Residue-level determinants of a minibinder interface on a bacterial serine/threonine-protein kinase

The target is a serine/threonine-protein kinase from Streptomyces abyssomicinicus, an enzyme of the family that transfers phosphate from ATP to protein serines and threonines; the chain shown may be one domain of it. The binder is an 85-residue minibinder. All structures here are computed, and each effect on binding is likewise a computational call, drawn from how a structure prediction model scored the interface, not a measurement.

Target sequence: MWDLTPSDPRTVGPYRTRAVLGEGGMGRVLLATDPTGGLVAVKLVRDTFAAYDDTFRQRLHREAVAARRIHSPHTARVVDADADAGIPWLAYEFHHGPTLHRALTATTALPPDTVLHLAAGLATALHDIHTANFIHRDLSTANVLLTDTGPVVIDFGIARPTRPTTG

Starting binder sequence: MSFELANLIFDLFLGSGDFSPEQQKEAKEIIRTVIELFLEELAEEYGEDDEKFNELSDYFNNNPDKFSLDDLRDFFNELRDFFYQ

A model of the two together, with the target as the first chain:
């Protein structure tokens, strides 16, 4: 977590931004507060081609709606989205904890019982995502938080644009 | 299908230290749950009329105690490669 830069927006929809939580290939994630002071994580959907055409926005909207149907103790709920914003965005429940990627980078190996606990929680997340008929895209250890209640999948790959390289 | 999440689960087991026999049994049960989810989805799409699906499904269901963790990973990859390419 680090300070906002001058290029980071002060607000995203109804949310006031507070800090940067991370940055991945297809998005930047900001810590924000809702109007009641509750914490959310807001992902700004970046497209390396700088194009947000209607096809992309419609797909983002459909996938965000589909992701709201996922109910699991091991997934972060999508609580809001705006595919029509200048920079499209999603908001999800804020969860405290490091990413699995960071934990694996900080140690050579996780203890066997910790691995089993994580795997069981992730299998539950997989079951709940599958039950909601959701197609998950681009999951990695960076999209899994280690929380007090177990692993939480925080990104369903909703914001992946279709590459315009075919044809 | 959430192949990336399933593969992350397999990678956790490959990146860990040695499992005791009891821990290996627990790991196999978790992985079997993952594979059963994919077989359920395939049954909905291909059904009992697909010869290859029935072959793979029968192989998996008829040999519950004979698979190592590596065998289960190889079986999952075969499902993925055949049905979801």
């Amino acid at each position: 977590m680090w300070d906002l830069t001058p290029s980071d927006p002060r607000t995203v929809g109804p949310y006031r931004t507070r800090a940067v939580l991370g940055e991945g290939g297809m998005g930047r994630v900001l810590l924000a507060t809702d109007p009641t002071g509750g914490l959310v994580a807001v992902k700004l959907v970046r497209d390396t081609f700088a194009a947000y055409d209607d096809t992309f926005r419609q797909r983002l909207h459909r996938e965000a709606v589909a992701a709201r149907r996922i109910h699991s103790p091991h997934t972060a709920r999508v609580v809001d989205a705006d595919a029509d914003a200048g920079i499209p965005w999603l908001a999800y429940e804020f969860h405290h904890g490091p990413t699995l990627h960071r934990a694996l980078t900080a140690t050579t190996a996780l203890p066997p019982d910790t691995v089993l606990h994580l795997a069981a929680g992730l299998a539950t997340a997989l079951h709940d995502i599958h039950t909601a008929n959701f197609i998950h895209r681009d999951l990695s250890t960076a999209n899994v938080l280690l929380t007090d209640t177990g692993p939480v999948v925080i990104d369903f790959g909703i914001a992946r644009p279709t590459r315009p390289t075919t044809g | 299908m959430s192949f990336e999440l399933a593969n992350l689960i397999f990678d956790l087991f490959l990146g860990s230290g040695d499992f005791s026999p009891e821990q290996q049994k627990e790991a196999k049960e978790i992985i079997r749950t993952v594979i059963e989810l994919f077989l359920e989805e395939l049954a909905e799409e291909y059904g009992e009329d697909d010869e290859k699906f029935n072959e793979l499904s029968d192989y998996f269901n008829n040999n519950p105690d004979k698979f190592s963790l590596d065998d289960l990973r190889d079986f999952f990859n075969e499902l993925r490669d055949f049905f979801y390419q």

The target site combines a mostly greasy helical surface (Val115, Leu116, Ala119, Leu122, Ala123, Leu126) with a more polar rim: Asp113, His130 and the loop from Asn133 to Thr141. In the starting design, binder helix 1 lays Leu5, Leu8, Ile9 and Phe13 along the greasy surface. Helix 2 adds Ile30, Val34 and Leu37, while Gln23 hydrogen-bonds to target Asp113.

1. The first mutant carries L5I/L8A/E26D. Per the model, L5I/L8A/E26D probably leaves recognition of the target intact. Leu5 rests against target Leu122, Ala125, Leu126 and Leu139; Ile5 keeps all but Ala125 and adds Thr141. Ala8 loses the firm contacts of Leu8 with Leu139, Ser140 and Thr141, and Asp26 only grazes Leu116. Retained greasy bulk at position 5 may help offset the trimming. The changes are not carried forward.

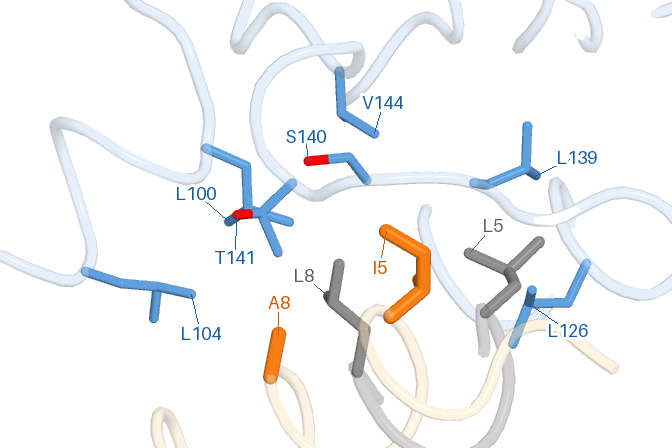
Close-up of L5I and L8A with target residues including Leu126, Leu139 and Thr141; old side chains are gray, new ones orange and target residues blue. Here and below, any dashes link polar atoms that lie close in one sampled model; the text goes by what most predictions agree on, which may be fewer bonds.

2. The next mutant carries E4D/F13D. So, the E4D/F13D variant versus the working design: the variant is predicted to bind far weaker. In the working design, Glu4 contacts target Leu139 and Phe13 fills a greasy patch of Val115, Leu116 and Ala119. The model cannot place the mutant reliably. A charged aspartate at position 13 probably suits that patch poorly, though the pair is not separated. The working design stays unchanged.

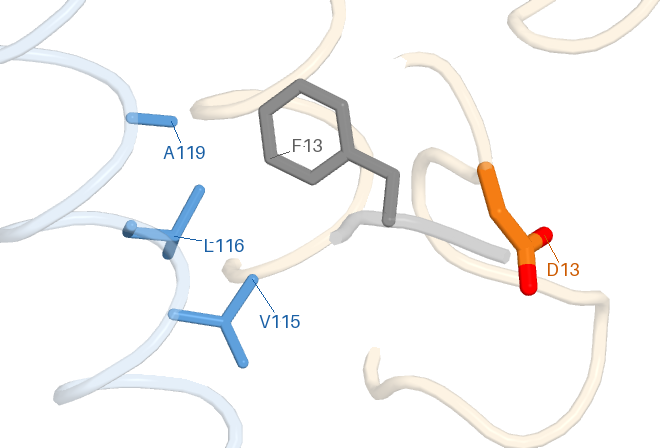
Close-up of F13D, laid onto the earlier design's pose, with target Val115, Leu116 and Ala119.

3. This mutant carries T33R/F38L, both on helix 2. Summary for T33R/F38L: a predicted improvement. Thr33 has no steady target contact, whereas Arg33 hydrogen-bonds to target Thr124. Position 38 makes no steady contact before or after. Nearby, Val34 gains Ala123 and Ser2 gains Leu126, while Glu4 loses Leu139. The longer, polar arginine plausibly helps by reaching Thr124, but the share of F38L is unknown. Both changes enter the working design.

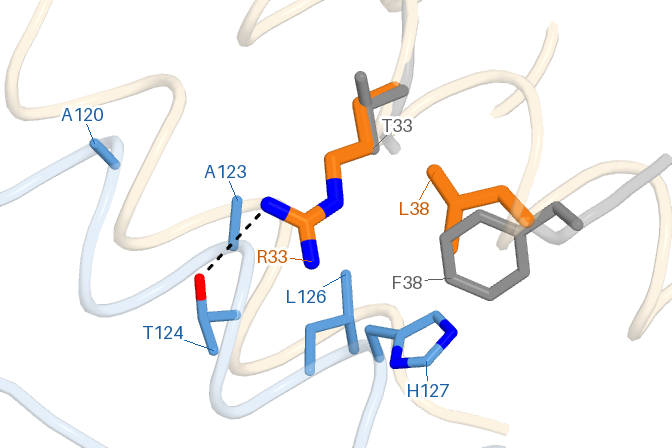
Close-up of T33R and F38L with target residues including Ala123, Thr124 and Leu126.

4. Three changes come together here: I9S/Q23L/E44D. Once I9S/Q23L/E44D is introduced, the interaction between this binder and the target weakens greatly, by prediction. Ile9 sits against target Ala119, Leu122 and Ala123; Gln23 hydrogen-bonds to Asp113 and covers Leu116; Glu44 only skims His130. The mutant has no dependable modelled pose. Small, polar serine is a likely poor match for the greasy surface under position 9, but no single change can be blamed. None is kept.

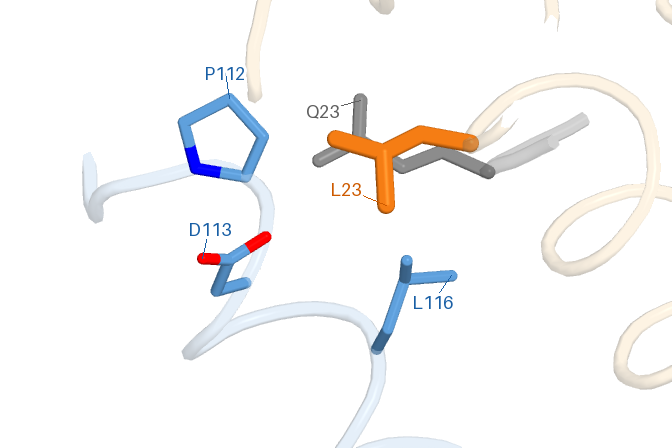
Close-up of Q23L with target Pro112, Asp113 and Leu116.

5. Two loop positions change in M1Y/G17L. Per the model, M1Y/G17L probably impairs recognition of the target. Tyr1 brushes target Ile135 and His136 just as Met1 does, and Leu17 gives up the slight contact of Gly17 with Pro112. These small differences do not explain the result. The working design keeps Met1 and Gly17.

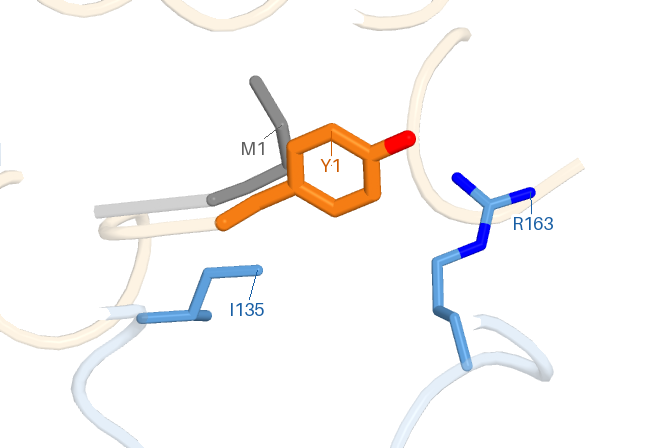
Close-up of M1Y with target Ile135 and Arg163.

6. The mutant carries E4L/I9L/E26W. So, the E4L/I9L/E26W variant versus the working design: the variant is predicted to bind far weaker. Glu4 lies near the like-charged target Asp138, Ile9 contacts Ala119, Leu122 and Ala123, and Glu26 rests on Leu116. Removing the negative charge at position 4 might be expected to ease repulsion, yet the model finds no reliable pose. The contacts cannot say which change is responsible, and all three are dropped.

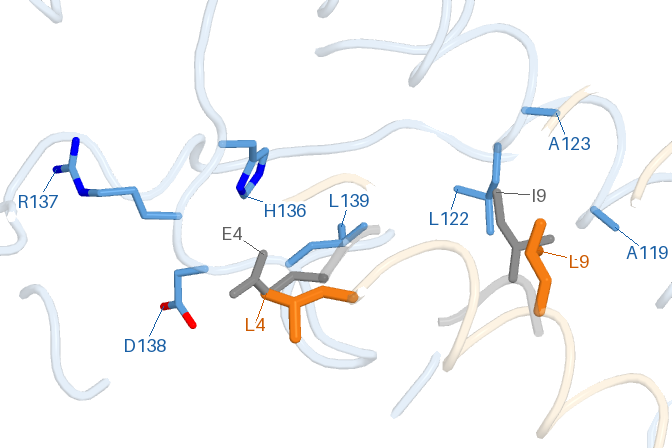
Close-up of E4L and I9L with target residues including Leu122, Asp138 and Leu139.

7. Helix 1 changes at neighboring positions in L8N/I9M. Summary for L8N/I9M: a large predicted setback. Asn8 keeps the contact of Leu8 with target Thr141, but Met9 retains only Ala119, losing Leu122 and Ala123. Leu12 shifts from Leu100 to Leu104, and Ser16 loses Val115. The reduced greasy contact at position 9 is a plausible contributor. The working design is unchanged.

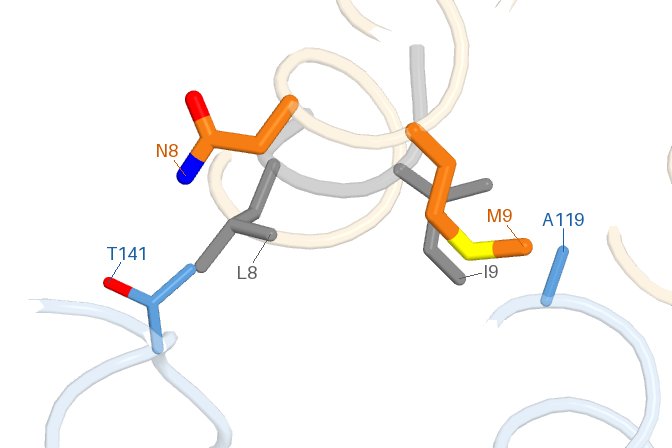
Close-up of L8N and I9M, the old binder laid onto the new pose, with target Ala119 and Thr141.

8. This mutant carries D18F/R33Q/E41Y. Once D18F/R33Q/E41Y is introduced, the interaction between this binder and the target persists essentially unaltered, by prediction. Gln33 loses the hydrogen bond of Arg33 to target Thr124, and Tyr41 loses that of Glu41 to His130. Phe18 merely grazes Pro112, as Asp18 does. Met1 gains contacts with Leu126 and His130 and a backbone-to-backbone hydrogen bond with Phe134, which may compensate. The changes are not adopted.

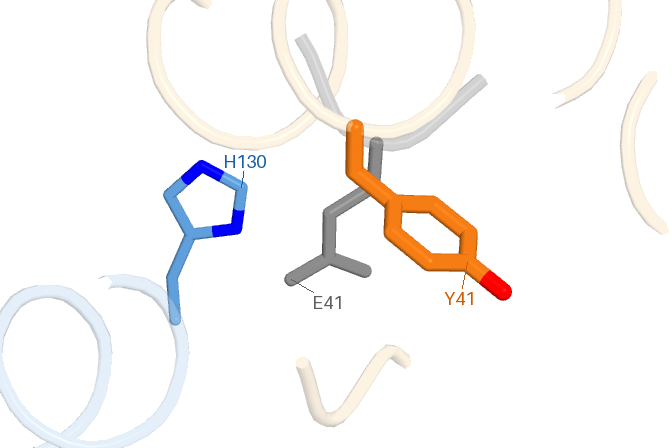
Close-up of E41Y with target His130.

9. The changes are L12I/E26A. Per the model, L12I/E26A probably impairs recognition of the target severely. Leu12 rests on target Leu100 and Glu26 on Leu116; the mutant cannot be placed with confidence. Isoleucine is as greasy as leucine but differently branched, so shape may matter at position 12, although E26A is a confounder. Leu12 and Glu26 remain.

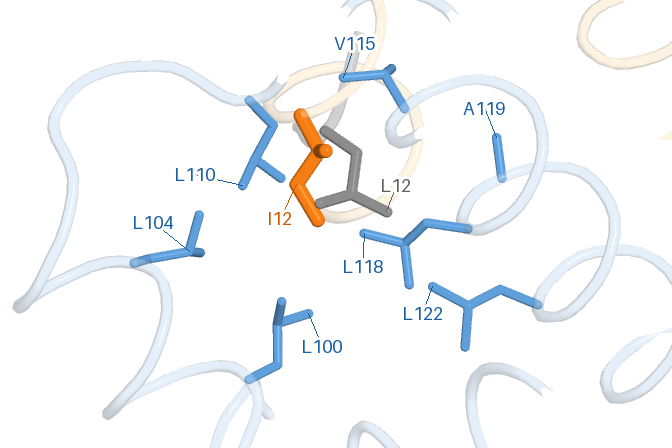
Close-up of L12I with target residues including Leu100, Leu104 and Leu118.

10. The mutant carries M1S/L37T. So, the M1S/L37T variant versus the working design: the variant is predicted to bind tighter. Ser1 forms a backbone-to-backbone hydrogen bond with target His136, where Met1 makes only light contact. Thr37 keeps Leu126 and His130 but gives up His127. Glu40 gains His130, and Ser2 loses Leu126. The added hydrogen bond is a possible reason, though the changes are not tested apart. Both are carried forward.

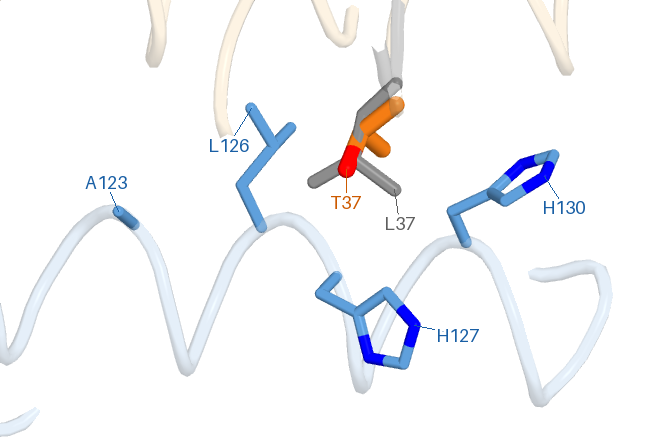
Close-up of L37T with target Ala123, Leu126, His127 and His130.

11. Next comes L12A/S16K/Q23L. Summary for L12A/S16K/Q23L: a large predicted setback. Ala12 only grazes target Leu104 instead of resting on Leu100, Lys16 loses Val115, and Leu23 gains Pro112 but forfeits the hydrogen bond to Asp113. Ile9 also loses Ala123, and Glu40 loses His130. Lost bulk at position 12 and lost polarity at position 23 may both contribute. The working design stands.

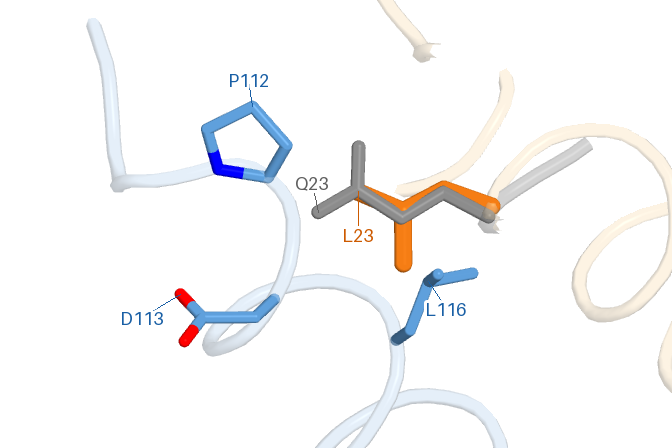
Close-up of Q23L with target Pro112, Asp113 and Leu116.

12. This mutant carries G17T/E45K. Once G17T/E45K is introduced, the interaction between this binder and the target persists essentially unaltered, by prediction. Thr17 sits more firmly on target Pro112 than Gly17, while Lys45 loses the faint contacts of Glu45 with Thr162 and Arg163. Glu40 gains a hydrogen bond to His130. Lysine and Arg163 carry like charges, which may cancel some of the gain. Neither change is kept.

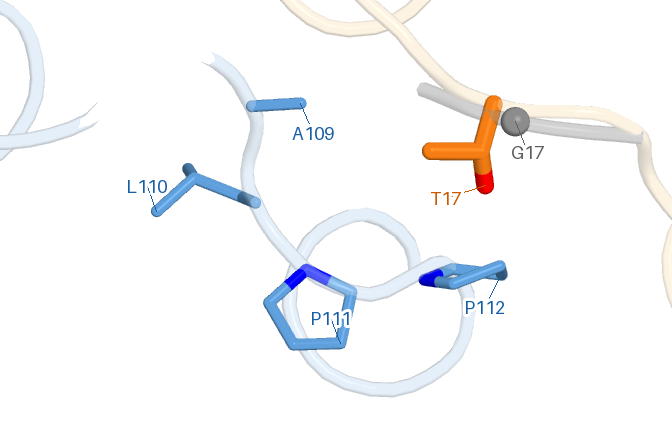
Close-up of G17T with target Ala109, Leu110, Pro111 and Pro112.

13. Three changes near the start of the chain make up S2M/E4D/L8I. Per the model, S2M/E4D/L8I probably enhances recognition of the target. The side chain of Glu4 hydrogen-bonds to the backbone of target Leu139; that of Asp4 does so to both Asp138 and Leu139. Met2 lightly touches Leu126, Ile135 and His136. Ile8 keeps Ser140 and Thr141 but loses Leu100. The backbone of Leu5 gains a hydrogen bond to His136. Extra polar contact around position 4 is a plausible reason, not an isolated one. All three changes join the working design.

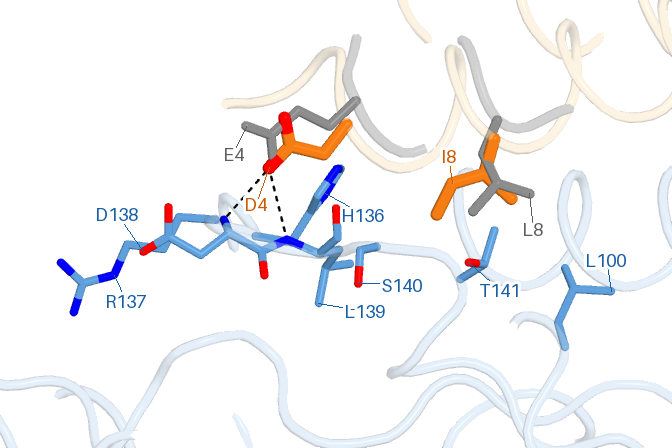
Close-up of L8I and E4D with target residues including Asp138, Leu139, Ser140 and Thr141.

14. The mutant carries F3A/A27D. So, the F3A/A27D variant versus the working design: the variant is predicted to bind far weaker. Phe3 only skims target His136 and Ala27 only skims Leu116, and no trustworthy pose emerges for the mutant. Such light contacts do not account for so large an effect, though a charge beside Leu116 is probably unwelcome. Phe3 and Ala27 are retained.

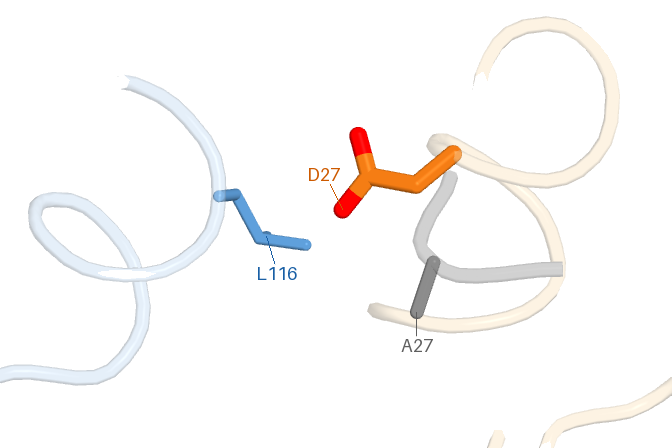
Close-up of A27D, laid onto the earlier design's pose, with target Leu116.

15. The changes are A6S/L12A/F19L. Summary for A6S/L12A/F19L: a large predicted setback. Ala12 loses target Leu100 and Leu118, touching Val115 instead; Leu19 keeps Pro112 but loses Leu116; Ser6 grazes Leu126 as Ala6 does. The backbone hydrogen bonds of Ser1 and Leu5 to His136 also vanish, while Met2 gains Leu126 and His130. Smaller side chains at positions 12 and 19 probably leave the greasy surface less covered. Nothing is carried forward.

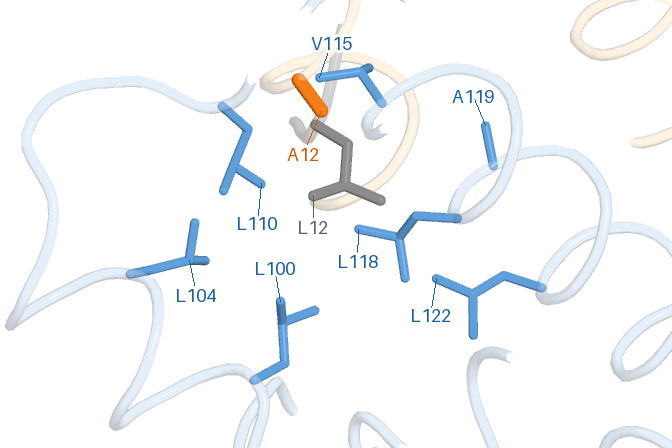
Close-up of L12A with target residues including Leu100, Val115 and Leu118.

16. The mutant carries L12Y/V34S. Once L12Y/V34S is introduced, the interaction between this binder and the target weakens greatly, by prediction. Leu12 contacts target Leu100 and Leu118, and Val34 contacts Ala123 and Leu126; the mutant has no pose the model supports. Tyrosine is larger than leucine and serine more polar than valine, so either may fit badly. The working design keeps Leu12 and Val34.

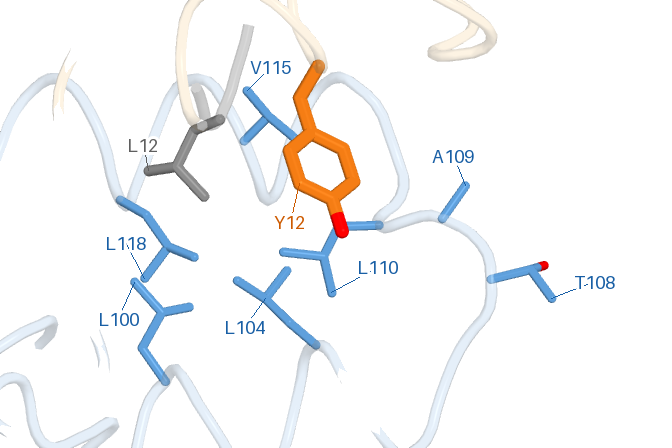
Close-up of L12Y with target residues including Leu100, Leu110 and Leu118, the variant laid onto the earlier design's pose.

The best design overall is therefore the one reached with S2M/E4D/L8I, which also holds M1S, T33R, L37T and F38L. It is predicted to bind far better than the starting design.

Final binder sequence: SMFDLANIIFDLFLGSGDFSPEQQKEAKEIIRRVIETLLEELAEEYGEDDEKFNELSDYFNNNPDKFSLDDLRDFFNELRDFFYQ

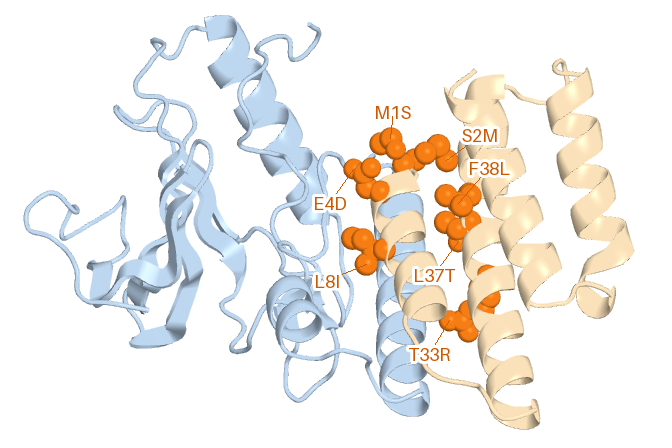
The whole final complex, with the target pale blue, the binder pale orange and the side chains that differ from the start shown as orange spheres.

What this target wants from a binder

The predictions favor a greasy ridge on helix 1. Position 12 gives the most consistent signal: isoleucine, alanine and tyrosine all appear in far weaker mutants, so leucine is the safest choice, though every test includes other changes. Ile9 is similar, with serine, leucine and methionine all in losing combinations. Phe13 should stay large and greasy; aspartate there is the likelier culprit in its pair, since Asp4 is later accepted. Position 5 tolerates leucine or isoleucine, and position 8 accepts isoleucine and perhaps alanine.

The rim favors polar groups. An acid at position 4, preferably aspartate, can hydrogen-bond to the backbone around Asp138 and Leu139, and Gln23 can answer Asp113; leucine at position 23 appears only in failing mutants. Arg33 accompanies a gain, but its bond to Thr124 does not look essential, because glutamine is later tolerated in company. On helix 2, Val34 is best left greasy, while threonine suits position 37.

The choices to avoid are charge against the greasy helical surface, shrinking or reshaping Leu12, and trading Gln23 for a greasy side chain. These remain modelled preferences, and most rest on changes made together.